Remodelling a Minibinder's Interface with a YdhG-like Protein

The starting design was a helical minibinder of 70 residues, modelled against the strands and adjoining loops of a YdhG-like domain-containing protein from Rhodobacterales. All structures and effects on binding were computed rather than measured.

Target sequence: MDEVAEFLAKVEPPRRHAEASELDALFRKVTGWQPRFYKGGMLGYGRYDYTYASGRSGSTFATGFAPRKAKLSIYIMPGYANFDPILARLGKHSKGKSCLYLNKLADADTDVLAELVRAGLKDLNGHWPVQPT

Starting design: QLSKKEAEKILAKHIENGGKLSDEMLDFIENRSTEFLIAFIFYLNGKITAEEFVDDNYYEAKAFVEEFLR

In silico complex, binder last:
């Protein structure tokens, strides 16, 4: 069962479906990894083990996106504080605490977005070993 | 005021009902901290229990329950 293909096929509206497919292709190309579907409507690429202060741990995706109706969430772990020079070249976007938001994919320079994903993975790997999906 | 045990029960019920997240719920989760986002993903995907999630993220989990699930 290919949960990723099922998820992508259900993304609405058609323009968001096309954008999600393009983002999946971009993330596959940049990372060299396959996506995994995460409950909550996210595609994740790569993985790392995260340990809480309590000692609990688990595996989560290293980078990814969620194609939401009103916007695209782009996940750069552990965050965006150190990426302002790249973000300044990206095009129209906004930031949350834990992700980047694009209203539409056309607002972003996709080469700069690929650069951001690479920089985020490099930074994450300095904190936690990053592994293929 | 919502107790720890009440929050745990309500969160567990939400997962039993499919764990669906509206855009507003996702905005909340994505705008607290990276640690809370990771914890919520773990919780949604069965990596930690509602009790463990609330133990690690008491104020954010409680606020989420009060705003969206109560």
């Amino acid at each position: 069962m290919d949960e990723v293909a099922e998820f992508l096929a259900k993304v609405e509206p058609p323009r968001r479906h096309a954008e999600a497919s393009e983002l999946d292709a971009l993330f596959r190309k940049v990372t060299g990894w396959q996506p995994r579907f995460y409950k909550g409507g996210m595609l994740g690429y790569g993985r790392y083990d995260y340990t809480y202060a309590s000692g609990r741990s688990g595996s989560t995706f290293a980078t990814g996106f969620a194609p939401r109706k009103a916007k695209l969430s782009i996940y750069i772990m552990p965050g965006y504080a150190n990426f302002d020079p790249i973000l300044a070249r990206l095009g129209k976007h906004s930031k949350g605490k834990s992700c980047l938001y694009l209203n539409k994919l056309a607002d972003a320079d996709t080469d700069v977005l690929a650069e951001l994903v690479r920089a985020g993975l490099k930074d994450l790997n300095g904190h936690w070993p990053v592994q293929p999906t | 005021q919502l107790s720890k045990k009440e929050a745990e029960k309500i969160l567990a019920k939400h997962i039993e009902n499919g764990g669906k997240l509206s855009d507003e719920m996702l905005d909340f989760i994505e705008n607290r901290s990276t640690e809370f986002l990771i914890a919520f993903i773990f919780y949604l995907n069965g990596k930690i229990t509602a009790e463990e999630f609330v133990d690690d993220n008491y104020y954010e989990a409680k606020a989420f329950v009060e705003e969206f699930l109560r």

The binder's second helix set D23, D27 and E30 against the target's basic R68, with E30 also reaching target Y75 and Y101. The third helix laid L37, I38, I41 and F42 across a target surface rich in aromatic residues and methionine, while E52 and D56 of the fourth formed salt bridges with target R56. Each variant was built on and compared with the best design so far, the incumbent. Replacements always refer to the binder.

For binding to the target, D23→P, D27→E and L37→V were together predicted to be severely detrimental. D23 had paired with target R68, D27 with R68 and K71, and L37 had rested against Y75 and S98. The variant could not be placed reliably. Proline removes a charge and constrains the backbone, but its effect was inseparable from the others.

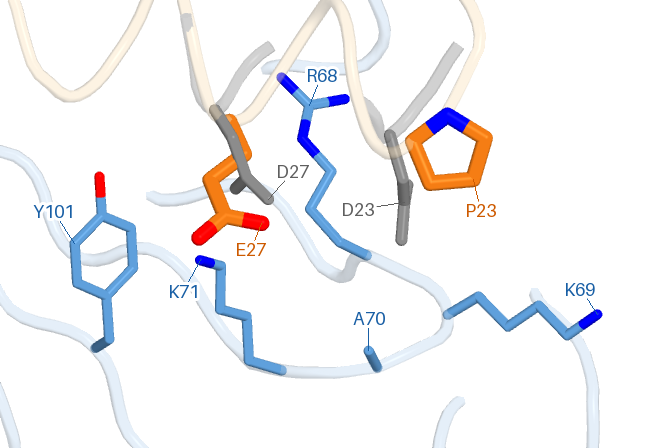
D23→P and D27→E near target R68 and K71, with old side chains in gray, new ones in orange and target residues in blue. Only one of the repeated predictions is pictured each time, with dashes for its possible hydrogen bonds; only those that persist from model to model count as bonds in the text.

The expectation for L26→R with N45→V was much weaker binding. L26 had lain against target R68, and N45 had hydrogen-bonded to the backbone of target K39. No dependable arrangement emerged, plausibly because arginine brought like charges together, or because valine's side chain could not supply the hydrogen bond.

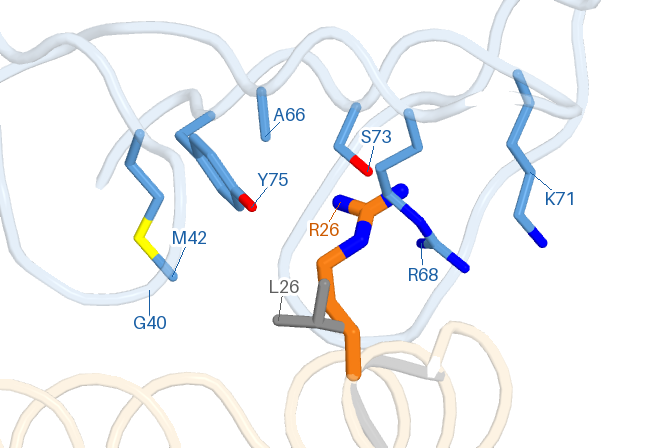
L26→R, superposed on the incumbent's pose, near target G40, M42 and R68.

The variant carrying L26→F and D27→E was expected to bind more tightly than the incumbent, and took its place. The phenylalanine kept the contact with target R68 and extended to G40, where the absence of a side chain may leave room for a flat ring. E27 paired with target K71 alone. Binder D23 and E30 also lost their salt bridges to R68, and D23 now bonded to the backbone of target K69. Extensive charge pairing with R68 therefore appeared dispensable, although neither replacement could be credited separately.

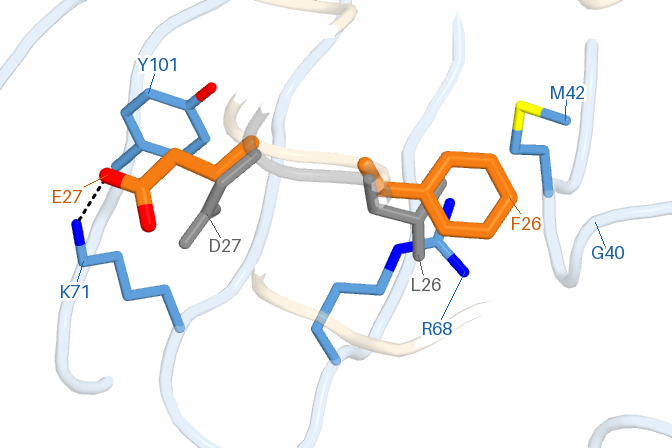
L26→F and D27→E beside target G40, R68 and K71.

E30→V and N45→T made what was predicted to be a far poorer binder. E30 had hydrogen-bonded to target Y75 and Y101 while fitting against both and C99, and N45 had held the backbone of target K39. The variant's position was uncertain, but short, branched side chains seemed ill suited to reproducing these contacts, and they are also less favorable in helices.

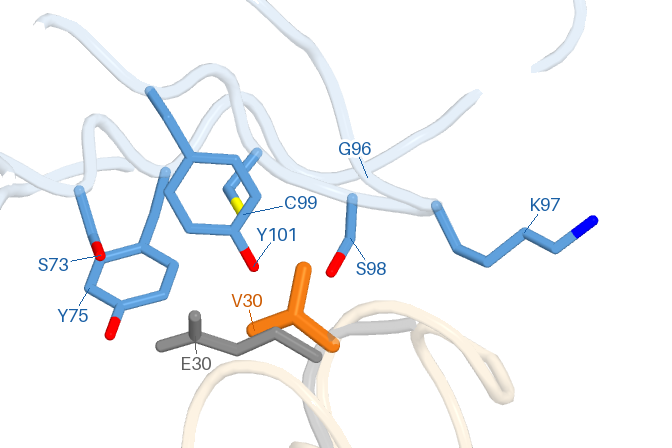
E30→V, superposed on the incumbent's pose, among target Y75, C99 and Y101.

E30→S with I38→Y was likely a major setback, and gave no trustworthy model of the complex. Serine, though polar, was probably too short to bridge target Y75 and Y101 as glutamate had. In the third helix, a tyrosine may also have crowded the place where I38 met target Y50.

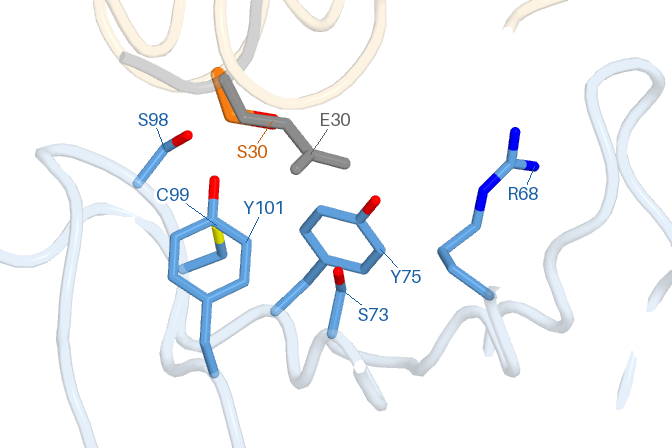
E30→S facing target S73, Y75 and Y101.

With D23→P, L37→M and E52→Y, the binder was predicted to grip the target far less well. D23 had bonded to the backbone of target K69 and A70, L37 had leaned on Y75, and E52 had paired with R56. Losing either carboxylate or reshaping the leucine could have mattered, but without a credible placement the cause remained open.

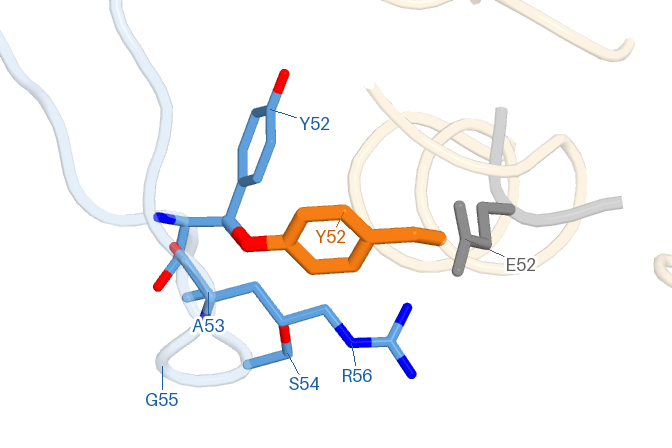
E52→Y near target Y52, S54 and R56.

The combination of R32→A, L37→V and E52→Y was computed to be strongly detrimental to binding. Position 32 only grazed target K97, before and after. The shorter V37 lost leucine's contact with target Y75, and the new tyrosine lay against target R56 without glutamate's salt bridge. Binder F42 also shifted from target Y52 to Y50. Lost packing and lost charge pairing were both plausible causes.

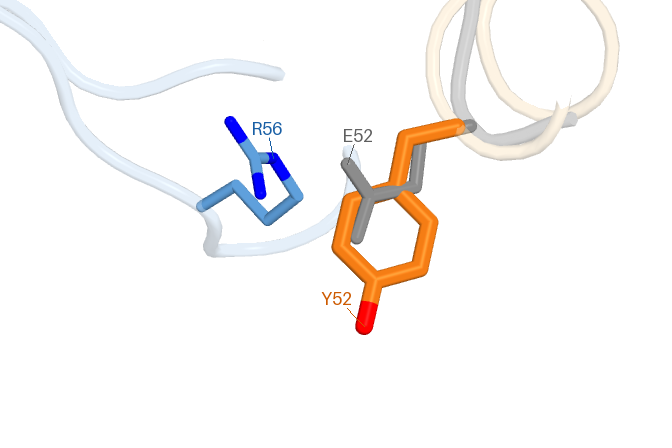
E52→Y beside target R56.

E30→K with D56→N was expected to weaken binding greatly, and the model settled on no reliable binding mode. Lysine reversed the charge of the residue bridging target Y75 and Y101, close to the positive R68. Asparagine, meanwhile, removed the charge through which D56 had paired with target R56.

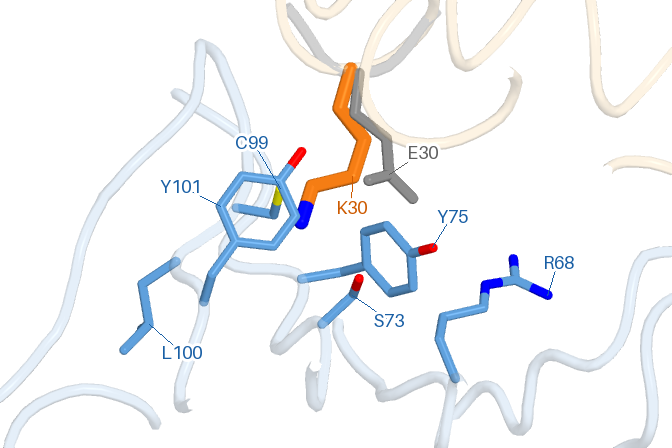
E30→K, superposed on the incumbent's pose, near target R68, Y75 and Y101.

The F26→L, E27→R and R32→Q variant was predicted to bind much less tightly than the incumbent. Leucine retained target R68 but gave up G40, while R27 lost the salt bridge to target K71 and merely brushed Y101. Position 32 stayed peripheral. A positive charge facing this basic loop probably compounded the loss of the ring, and binder E30 also lost its backbone bond to target K97.

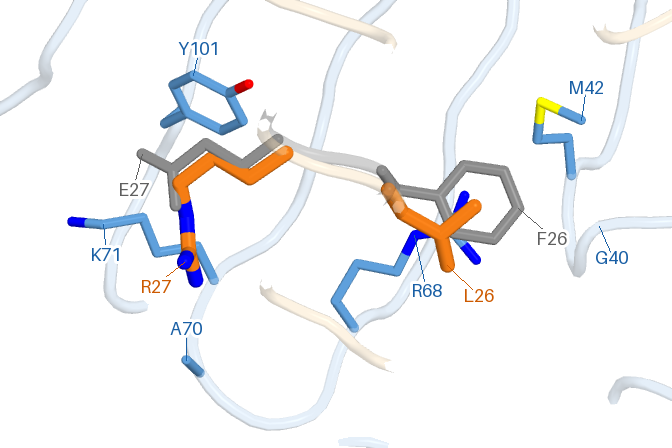
F26→L and E27→R near target G40, R68, K71 and Y101.

R32→M and E35→L gave a likely poorer binder than the incumbent. Methionine, like arginine, scarcely reached target K97, whereas L35 settled against target Y50, which glutamate had only skimmed. The contacts did not explain the decline.

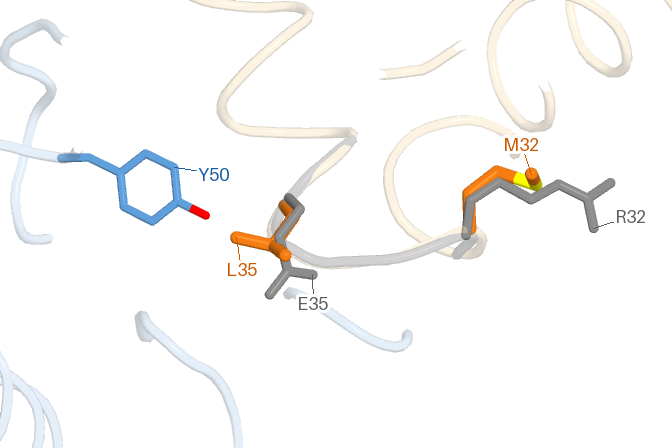
E35→L and R32→M, shown with target Y50.

F42→H alone was a predicted improvement, and the variant became the incumbent. This third-helix phenylalanine had covered target Y52, G58, S59 and T60. Histidine instead hydrogen-bonded to target Y50 and the backbone of S59, and the gain came despite the loss of binder E52's salt bridge to target R56. A ring bearing polar nitrogens apparently suited this patch of hydroxyl and backbone groups better than a purely hydrophobic one.

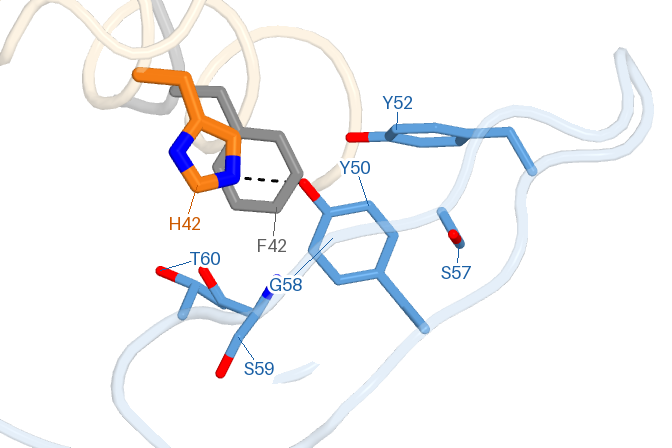
F42→H among target Y50, Y52, S59 and T60.

With T34→S, I38→A and D56→E, the modelled grip was far weaker. Yet S34 still met target P78, A38 still met Y50 and T60, and E56 kept the salt bridge to R56. The smaller side chains at 34 and 38 may have filled the interface less completely. Binder D23 and H42 also lost their hydrogen bonds to the target backbone at A70 and S59, respectively.

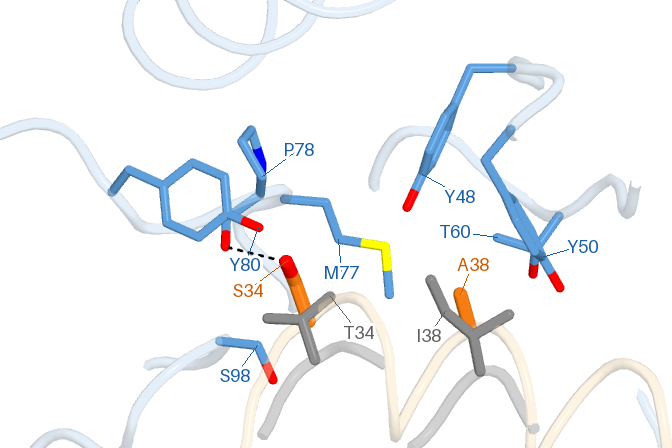
T34→S and I38→A near target Y50, T60 and P78.

For binding, E30→N, I38→V and N45→W were predicted to be highly detrimental, leaving the binder's placement unresolved. Asparagine lacked the reach and charge that E30 had presented to target Y75 and Y101. Valine trimmed the side chain lying on target Y50 and T60, and tryptophan put considerable bulk where N45 had bonded to target K39. Any of these might have been responsible.

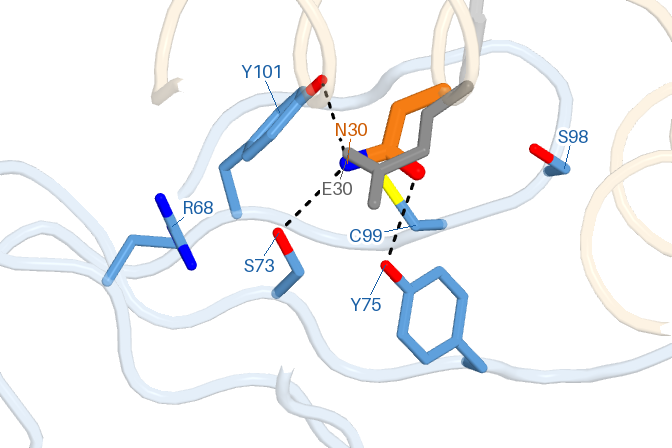
E30→N facing target Y75, C99 and Y101.

On its own, I38→A was expected to weaken binding sharply. Alanine stayed in contact with target Y50 but no longer reached T60, and new bonds between binder E30 and target S98 did not compensate. This isolated the importance of I38. Since alanine had touched T60 in the earlier combination, which also fared badly, buried hydrophobic volume probably mattered more than that particular contact.

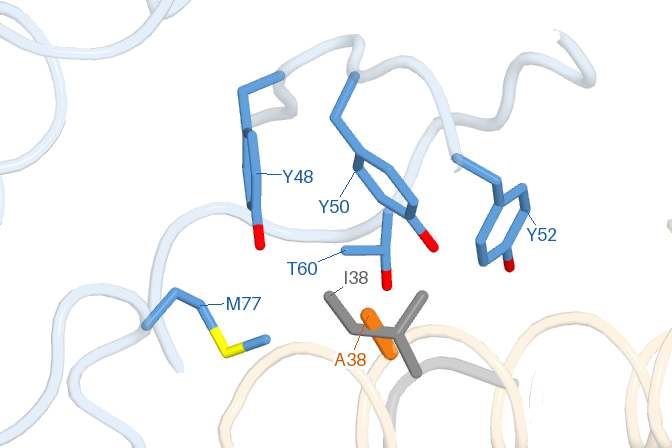
I38→A among target Y48, Y50, T60 and M77.

The F26→W and E27→M variant was predicted to bind about as well as the incumbent, which was retained. Tryptophan kept target G40 and R68 and added M42, while methionine exchanged the salt bridge with target K71 for packing against Y101. Either both replacements were tolerated, or a gain from one offset a loss from the other.

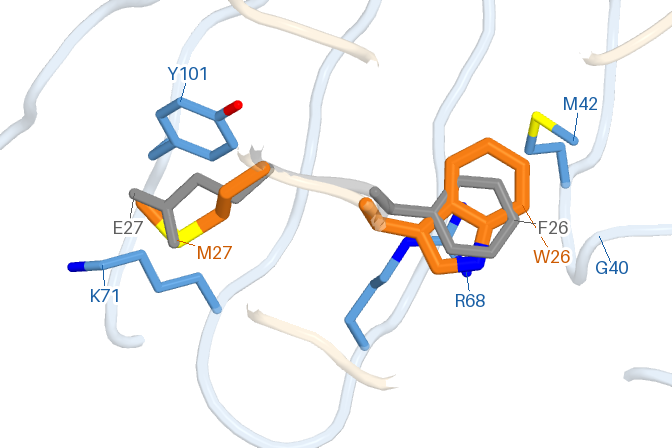
F26→W and E27→M near target G40, M42, K71 and Y101.

N31→D and T34→R yielded a binder computed to be poorer than the incumbent. D31 lost asparagine's hydrogen bond to target Y101 and made only glancing contact with K97. R34 left threonine's place against target P78 and S98 to lie on M77. The lost bond, or a long side chain where a compact one had fitted, could account for the result.

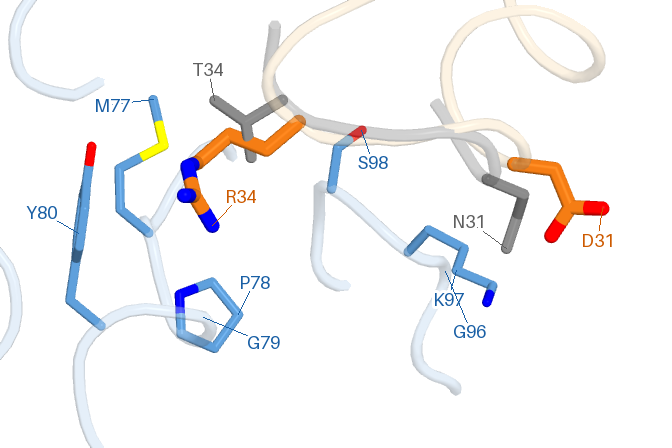
T34→R and N31→D near target M77, P78, K97 and S98.

F26→L with I38→Q was likely a large setback. Leucine again relinquished target G40, and binder E30 lost its backbone bond to target K97 and its packing against Y101. Glutamine preserved contact with target Y50 and T60 and even added a hydrogen bond to Y48. That bond may not have repaid the cost of burying an amide, although the missing ring at 26 confounded the comparison.

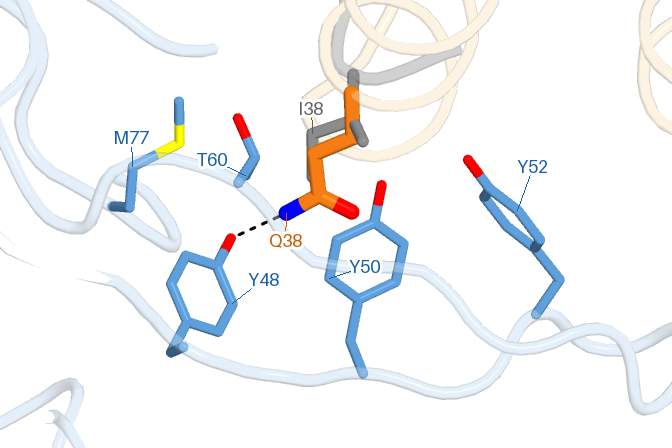
I38→Q among target Y48, Y50 and T60.

With E35→L, A39→D and D56→E, the binder was predicted to grip the target better, and all three replacements were kept. L35 lay against target Y50, Y52 and R56, where glutamate had met only Y52. D39, replacing an alanine with little contact, formed a salt bridge to target R56, while E56 stayed against that arginine without its predecessor's salt bridge. The charge pairing thus moved from the fourth helix to the third. Both E35→L and D56→E had appeared in poorer variants, suggesting that their value depended on context, but no variant isolated the source of the gain.

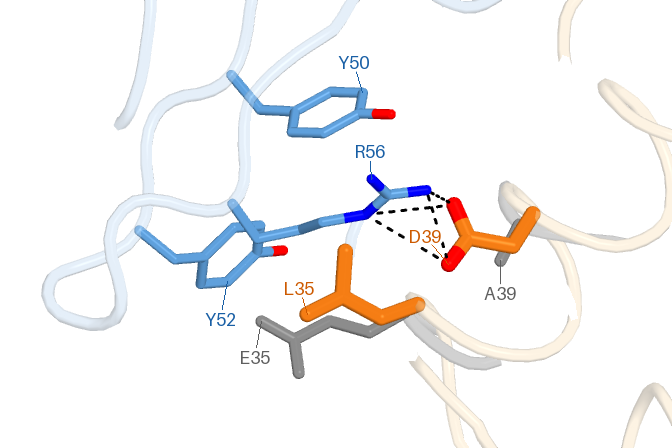
E35→L and A39→D beside target Y50, Y52 and R56.

This variant was the best overall, carrying L26→F, D27→E, E35→L, A39→D, F42→H and D56→E. It was predicted to be far better than the starting design, and its interface was modelled with confidence.

Final design: QLSKKEAEKILAKHIENGGKLSDEMFEFIENRSTLFLIDFIHYLNGKITAEEFVDENYYEAKAFVEEFLR

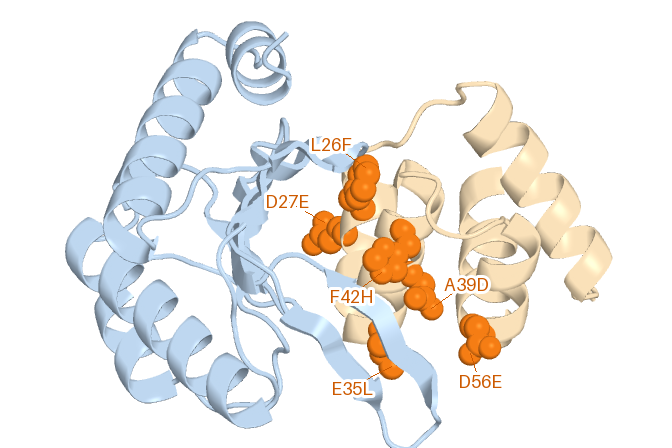
The whole final complex, with the target in pale blue, the binder in pale orange and side chains that differ from the start as orange spheres.

On the binder's second helix, the predictions favored glutamate at 30, bridging target Y75 and Y101. Every variant that replaced it lost a reliable placement, though each carried other replacements too. They also favored an aromatic ring at 26 against target G40 and R68, accompanied by aspartate at 23 and asparagine at 31 as hydrogen-bonding partners. Position 27 accepted glutamate facing target K71, or methionine when paired with tryptophan at 26.

On the third helix, the clearest evidence supported isoleucine at 38, filling the space by target Y50 and T60, and histidine at 42, bonding to target Y50 and S59. Evidence from combined replacements favored a compact threonine at 34, leucines at 35 and 37 against the target's tyrosines, an acid at 39 for target R56, and asparagine at 45 for the backbone of target K39. The predictions argued against cutting I38 down to alanine and, less directly, against shortening L37, replacing E30, putting proline at 23 or directing positive charge toward target R68 and K71.